The target is a methyltransferase domain-containing protein from Synechococcus.

Target sequence: MTYVLGTHSEELERLGRQHQIWQAEAMAAWDKAGFKSGDRLLDLGCGPGFASFDLAKRVGSTGQVLGIDQSPSYITYLNKQAAELQLPQLKA

Starting nanobody, numbered sequentially along the chain: QVQLVESGGGLVQPRGSLRLSCAASGFTILYSPMSWYRQAPGKEREMVSTILISVDITNYSDSVKGRFTISRDNAKNTVYLHMNSLKPEDTAVYYCNASLLDNDPWGQGTQVTVSS

Predicted structure:
């Protein structure tokens, strides 16, 4: 039996709110670092993929984003959402 | 409890327009992908459009691109599908779906019929 702490919708909401709080600062940092279309990027500790989705938009279909996380459930979710959102540049 | 309720379907003439609504409760639409699917009689359910609000991504199937627009009202926790230039082949039951971590709730569906 799989043990689950809290609800999955509450976990997505918590992580999403956390991403939202820092999203503008992250974008500014990526601008200063020179991240651009075609780049190949690594997202360490990607979780369910909020930052990875932002990065995938930035690098575009000619770039690549590889998400890395210890949680198999986050990796499975991220890969599923990348396919549904038609982001072939993103995988984990 | 998590629930999705579709509304706004009906009978419309070719080249007409409709707006479908998907009201969500039990979770916020901001942080999970929200999708519209449709199923015509005798066919498999197919993706129509997906939105992930928090990162501003939208996607459309080739068959509806340029004619349909997905949108939302965050205050009402509701996603919309604006359907324009409707064709008889758009006739189907339209379903709303959310992608939660290991739970993908579906609405009951709303019928759209485009007369020939």
């Amino acid at each position: 039996m799989t043990y689950v702490l809290g609800t999955h919708s509450e976990e997505l909401e918590r992580l999403g709110r956390q991403h939202q709080i820092w999203q503008a600062e992250a974008m500014a940092a990526w601008d200063k670092a020179g991240f651009k279309s075609g780049d190949r990027l690594l997202d360490l500790g990607c979780g369910p993929g909020f930052a990875s989705f932002d990065l995938a938009k930035r690098v575009g279909s000619t770039g690549q984003v590889l998400g890395i996380d210890q949680s198999p459930s986050y990796i499975t979710y991220l890969n599923k959402q990348a396919a549904e959102l038609q982001l072939p540049q993103l995988k984990a | 409890q998590v629930q999705l309720v579709e509304s706004g379907g009906g009978l419309v003439q070719p080249r007409g327009s409709l707006r479908l609504s998907c009201a969500a409760s039990g979770f916020t639409i901001l942080y999970s992908p929200m999708s519209w699917y449709r199923q015509a009689p005798g066919k498999e359910r197919e993706m129509v459009s997906t939105i992930l609000i928090s990162v501003d991504i939208t996607n459309y199937s080739d068959s509806v691109k340029g004619r349909f627009t997905i949108s939302r009202d965050n205050a009402k926790n509701t996603v919309y599908l604006h359907m324009n230039s409707l064709k008889p082949e758009d006739t189907a039951v339209y379903y709303c779906n959310a992608s939660l971590l290991d739970n993908d709730p579906w609405g009951q569906g709303t019928q759209v019929t485009v007369s020939s």

All structures and binding effects described here are computed, and none has been measured.

The first variant carries L101I in the binder's CDR3, where leucine packs against target H8, E11, L12, Y74 and Y77. The predicted verdict is an equivalent binder. Isoleucine keeps these contacts except E11 and adds a backbone hydrogen bond to target S9. The site seems to accept either isomer, and the starting sequence remains the working design.

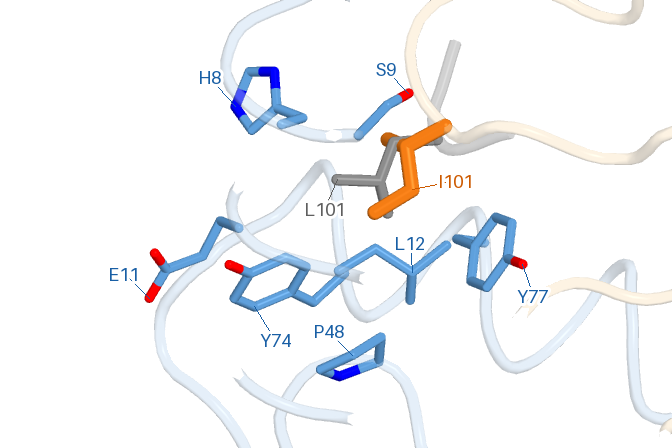
L101I near target H8, L12, Y74 and Y77, with the old side chain gray, the new one orange and target residues blue. Here and below, any dashes link polar atoms that lie close in one sampled model; the text goes by what most predictions agree on, which may be fewer bonds.

Next, T28F is paired with S99G. Binder T28 in CDR1 rests on target E13, while S99 in CDR3 hydrogen-bonds to target Q81 and E84 and, through its backbone, to Y77. On this prediction, the pair would make binding weaker. Phenylalanine finds no new partner, and glycine keeps only the backbone bond. Losing the serine hydroxyl may matter, although neither replacement is tested alone.

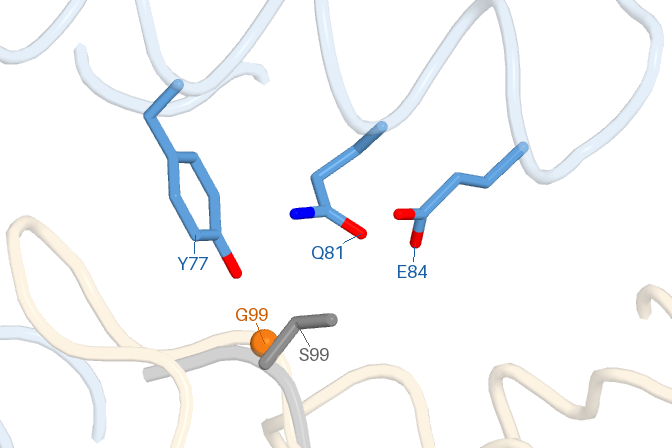
S99G beside target Y77, Q81 and E84.

F27W and P33R both alter CDR1, where F27 grazes target S9 and P33 packs on target Q81. With both in place, predicted binding stays about level. Tryptophan makes only glancing contact. Arginine hydrogen-bonds to target Q81 and reaches E84 and L85, but lies near the positive K80, and CDR2 loses bonds to target Q23 and K57. Gains and losses may cancel, and the pair is not kept.

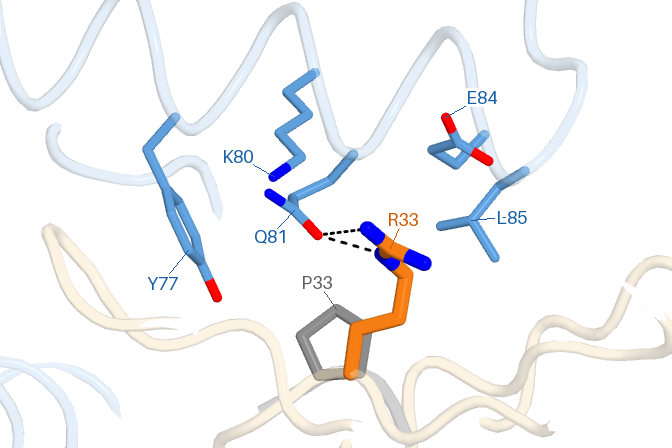
P33R with target K80, Q81, E84 and L85.

Y31R replaces a CDR1 tyrosine that lies against target E13, G16, R17 and F50 and hydrogen-bonds to Q20. The computed call is that binding is sharply down. Arginine keeps the Q20 bond and forms a salt bridge with target E13, but gives up packing on R17 and F50 and brings its charge close to R17. The salt bridge is apparently a poor exchange for a neutral ring lying along the helix.

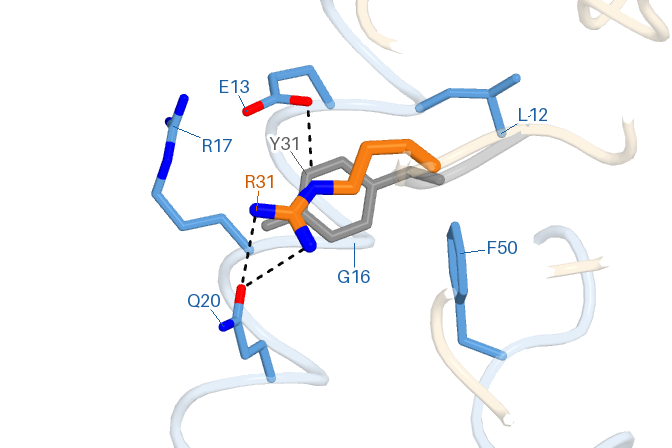
Y31R among target E13, G16, R17, Q20 and F50.

F27W now comes with L101M, changing the ring that skims target S9 and the leucine lodged among target H8, E11, L12, Y74 and Y77. Here the pair raises predicted binding. Tryptophan packs on target L5, L12 and E13, while methionine contacts H8, S73, Y74 and Y77 and makes a backbone bond to S9. Binder V2 also pairs its backbone with target Y3. The larger ring and flexible chain may together seat the binder against the target's N-terminal region, though their shares cannot be separated. This becomes the working design.

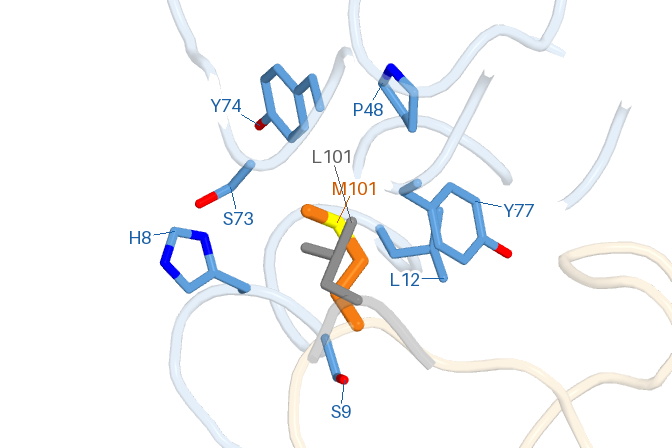
L101M with target H8, S9, S73, Y74 and Y77.

The next variant combines I57L and M101F. Binder I57 in CDR2 touches target L85 and L87, and M101 sits against target H8, S73, Y74 and Y77. The predicted verdict is an impaired binder. Leucine trades target L85 for K57, while phenylalanine keeps methionine's partners. Either the lost hydrophobic contact or the stiffer ring could be responsible, and neither replacement is retained.

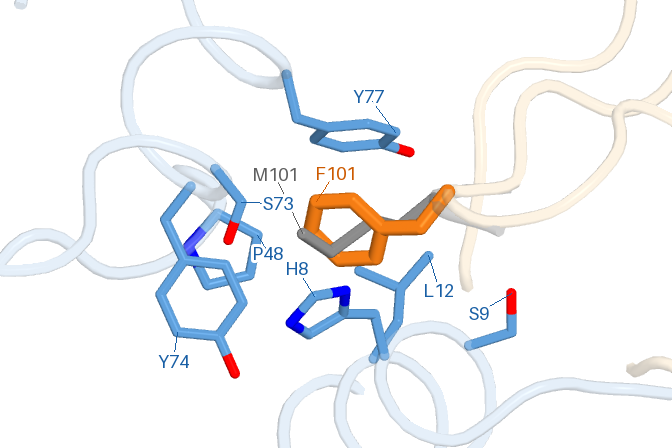
M101F near target H8, S73, Y74 and Y77.

P33R is then tried alone, replacing the proline that rests on target Q81. On this prediction, it would make binding stronger. Arginine hydrogen-bonds to target Q81 and lays its long chain against E84 and L85, this time without a close approach to K80. That reach probably explains the gain, but the earlier level result with F27W suggests that it depends on the surrounding interface. P33R joins the working design.

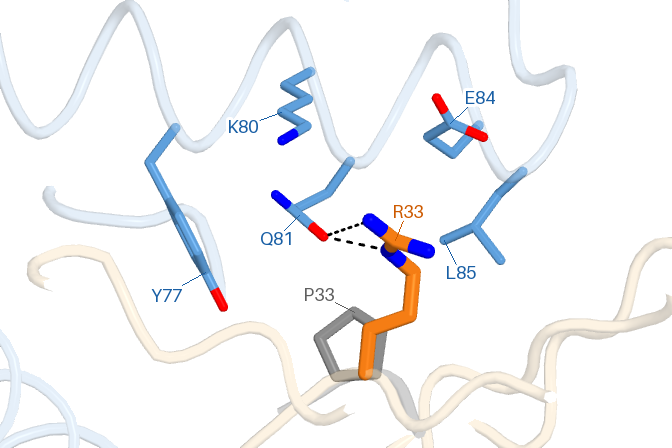
P33R alongside target Q81, E84 and L85.

W27Y and M101L alter the tryptophan on target L5, L12 and E13 and the methionine on target H8, L12, S73, Y74 and Y77. With these in place, predicted binding falls steeply. Tyrosine packs only on target S9, leucine exchanges S73 for E11, and binder V2 loses its hold on target Y3 and L5. This resembles the starting arrangement, supporting the idea that W27 and M101 help as a pair.

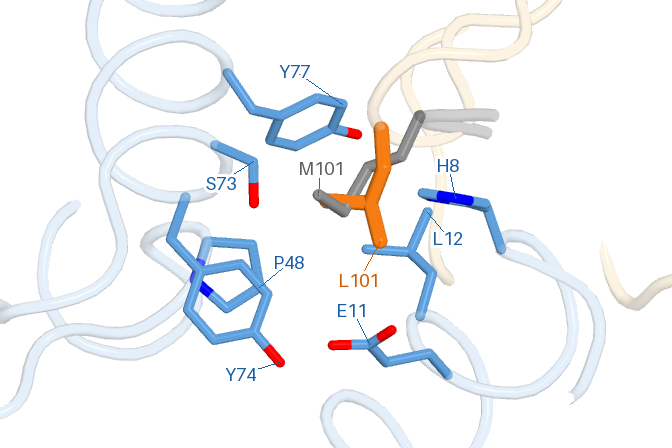
M101L among target H8, E11, L12, S73, Y74 and Y77.

R33V is combined with S99N. Binder R33 engages target Q81, E84 and L85, and the S99 backbone bonds to target Y77. The computed call is that binding is far down. Valine merely touches target Q81, and asparagine packs on Y77 and Q81 without the backbone bond. Both positions lose a hydrogen bond to the same helix, so either may contribute.

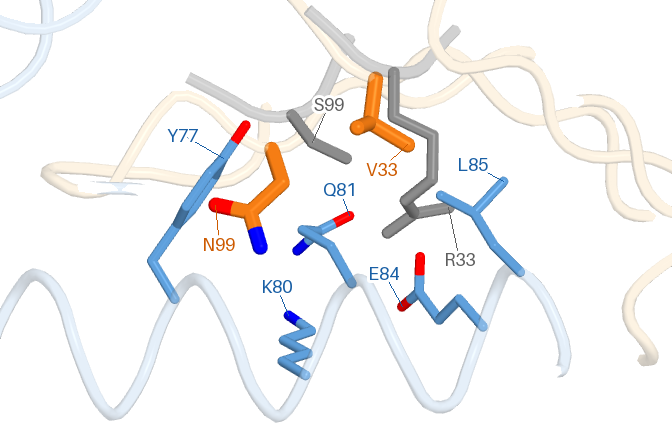
R33V and S99N facing target Y77, Q81, E84 and L85.

Y31D changes the tyrosine that covers target E13, G16 and R17 and bonds to Q20. Here the replacement greatly lowers predicted binding. Aspartate touches only target E13, a like charge, and binder W27 loses target L12 and E13. With oppositely charged target residues flanking this site, either charge on the binder probably meets some repulsion.

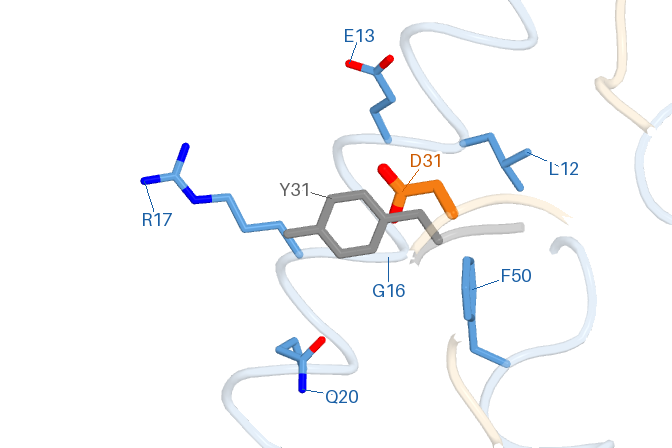
Y31D near target E13, G16, R17 and Q20.

P105V replaces the CDR3 proline that packs on target Y3. The predicted verdict is a poorer binder. Valine still touches target Y3, but binder W27 slips from target L12 and E13, and Q3 from target T2. Proline may hold the loop in a shape that supports these other contacts.

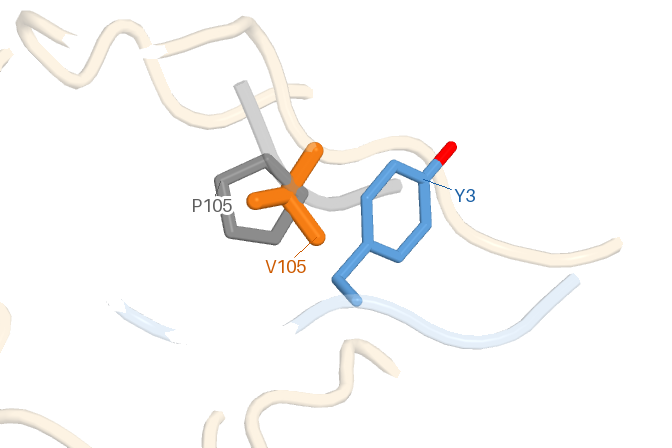
P105V beside target Y3.

Y31R is tried in the current working design, where tyrosine still spans target E13, G16, R17 and Q20. On this prediction, it would make binding much weaker. Arginine keeps those partners, but again places positive charge beside target R17, and binder W27 loses contacts. Touching the same residues is evidently not enough when shape and charge differ.

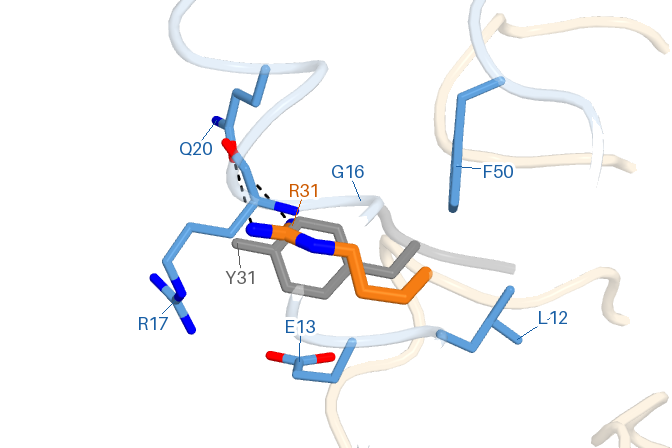
Y31R with target E13, G16, R17 and Q20.

D104Y changes a CDR3 aspartate that only brushes target K80. With tyrosine in place, predicted binding falls. The ring packs on target K80, while binder W27 comes away from target L12 and E13. Losing a negative charge near the lysine may cost more than the packing returns.

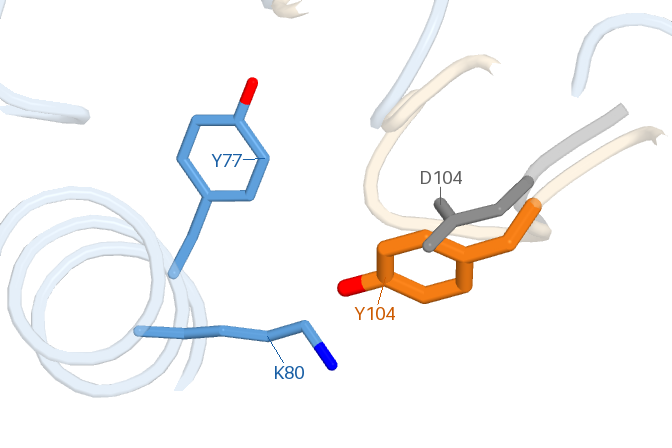
D104Y near target Y77 and K80.

S54A removes a CDR2 hydroxyl in faint contact with target H19, Q23 and F50. The computed call is that binding is essentially flat. Alanine packs on target F50 and bonds to Q23 through its backbone. The hydroxyl seems dispensable, but the working design keeps serine.

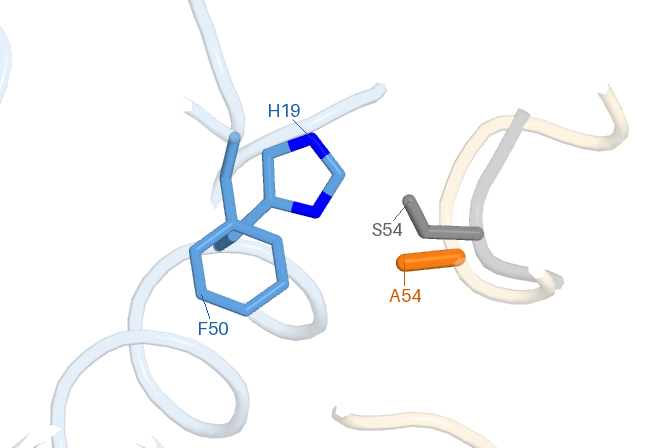
S54A near target H19 and F50.

G26D is paired with N59E. Binder G26 in CDR1 lies lightly against target L5, while N59 in CDR2 bonds to the backbone of target E84 and packs on L85 and Q86. Here the pair lowers predicted binding substantially. Aspartate finds no stable partner, glutamate bonds to target Q86 instead of E84, and binder V2 releases target Y3 and L5. Two separate regions are disturbed, so the loss cannot be assigned to one replacement.

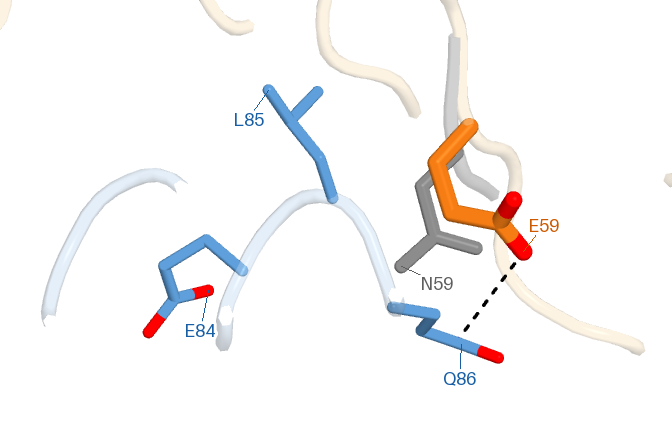
N59E beside target E84, L85 and Q86.

M101P replaces the methionine nestled among target H8, L12, S73, Y74 and Y77. The predicted verdict is an impaired binder. Proline touches target H8, S9, L12 and Y77 but no longer reaches S73 or Y74. It is probably too short for the site, and may also constrain the loop.

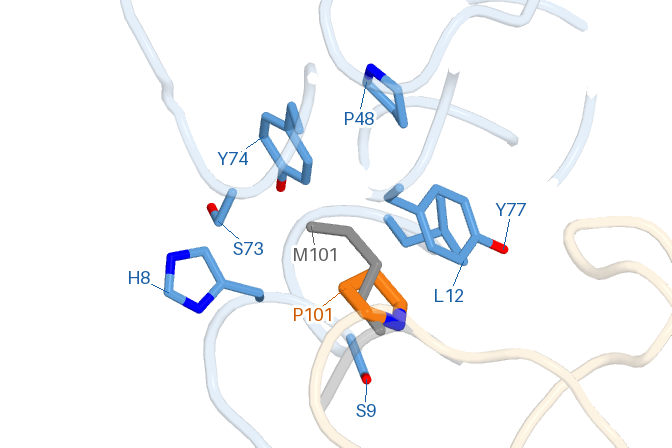
M101P among target H8, S9, L12, S73, Y74 and Y77.

G26S adds a small side chain where glycine just grazes target L5. On this prediction, it would make binding weaker. Serine makes no lasting target contact, and binder V2 loses target Y3 and L5, as it did in the variant containing G26D. Glycine may allow a backbone shape or close approach that this N-terminal pairing needs.

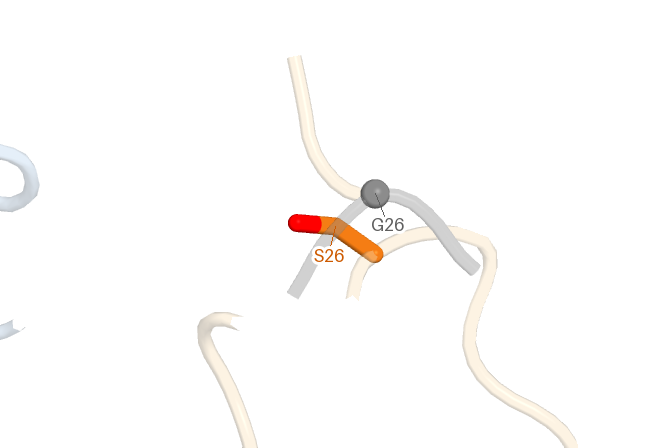
G26S, with no target residue close enough to be drawn.

V55S alters a CDR2 valine that packs on target F53 and D54 and makes a backbone bond to target K57. With serine in place, predicted binding rises. It keeps the F53 contact and K57 bond, and adds hydrogen bonds to target D54, including its backbone. Neighboring binder residues S54 and D56 regain backbone bonds to target Q23 and K57. A hydroxyl likely suits the aspartate better than a nonpolar branch does, and V55S is kept.

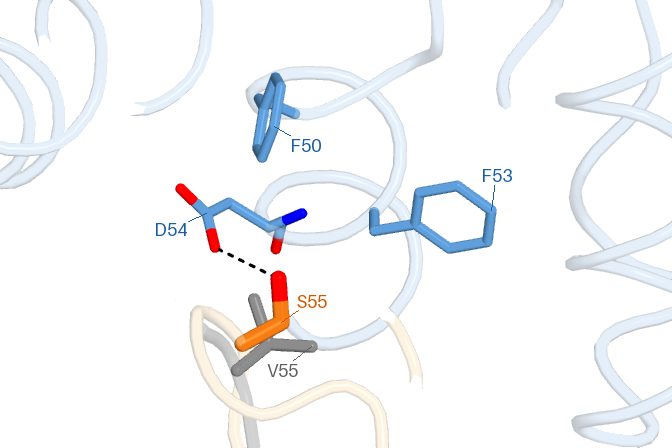
V55S with target F50, F53 and D54.

The best design overall carries F27W, P33R, V55S and L101M. It is predicted to bind far better than the starting nanobody, and its interface is modelled with confidence.

Final sequence: QVQLVESGGGLVQPRGSLRLSCAASGWTILYSRMSWYRQAPGKEREMVSTILISSDITNYSDSVKGRFTISRDNAKNTVYLHMNSLKPEDTAVYYCNASLMDNDPWGQGTQVTVSS

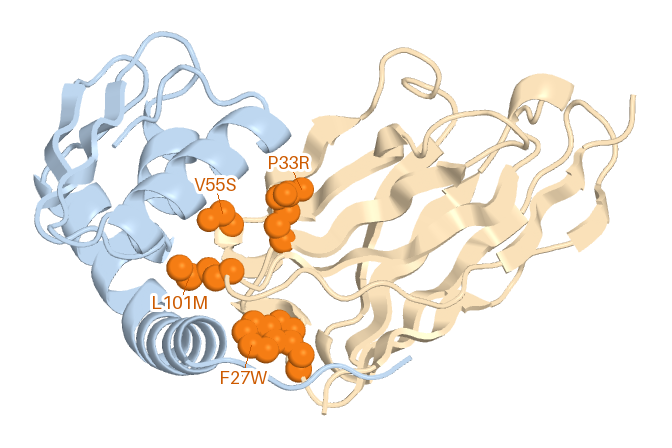
The final complex, with the target pale blue, the binder pale orange and side chains that differ from the start as orange spheres.

Against this target, the predictions favor tryptophan at binder position 27, lying on target L5, L12 and E13, together with a long, flexible methionine at 101 among target H8, S73, Y74 and Y77. They favor a neutral tyrosine at 31 along target E13 to Q20, an arginine at 33 reaching target Q81, E84 and L85, and a small hydrogen-bonding serine at 55 beside target D54. Binder G26 and P105 appear to support contact with the target's N-terminus, and D104 is preferred to tyrosine near target K80. Position 54 accepts serine or alanine. The evidence for keeping binder I57, N59 and S99 is less direct, since each changes only in paired replacements. The predictions most clearly disfavor a charge of either sign at 31, and also argue against proline at 101 and replacements that loosen binder W27 or the pairing of binder V2 with target Y3.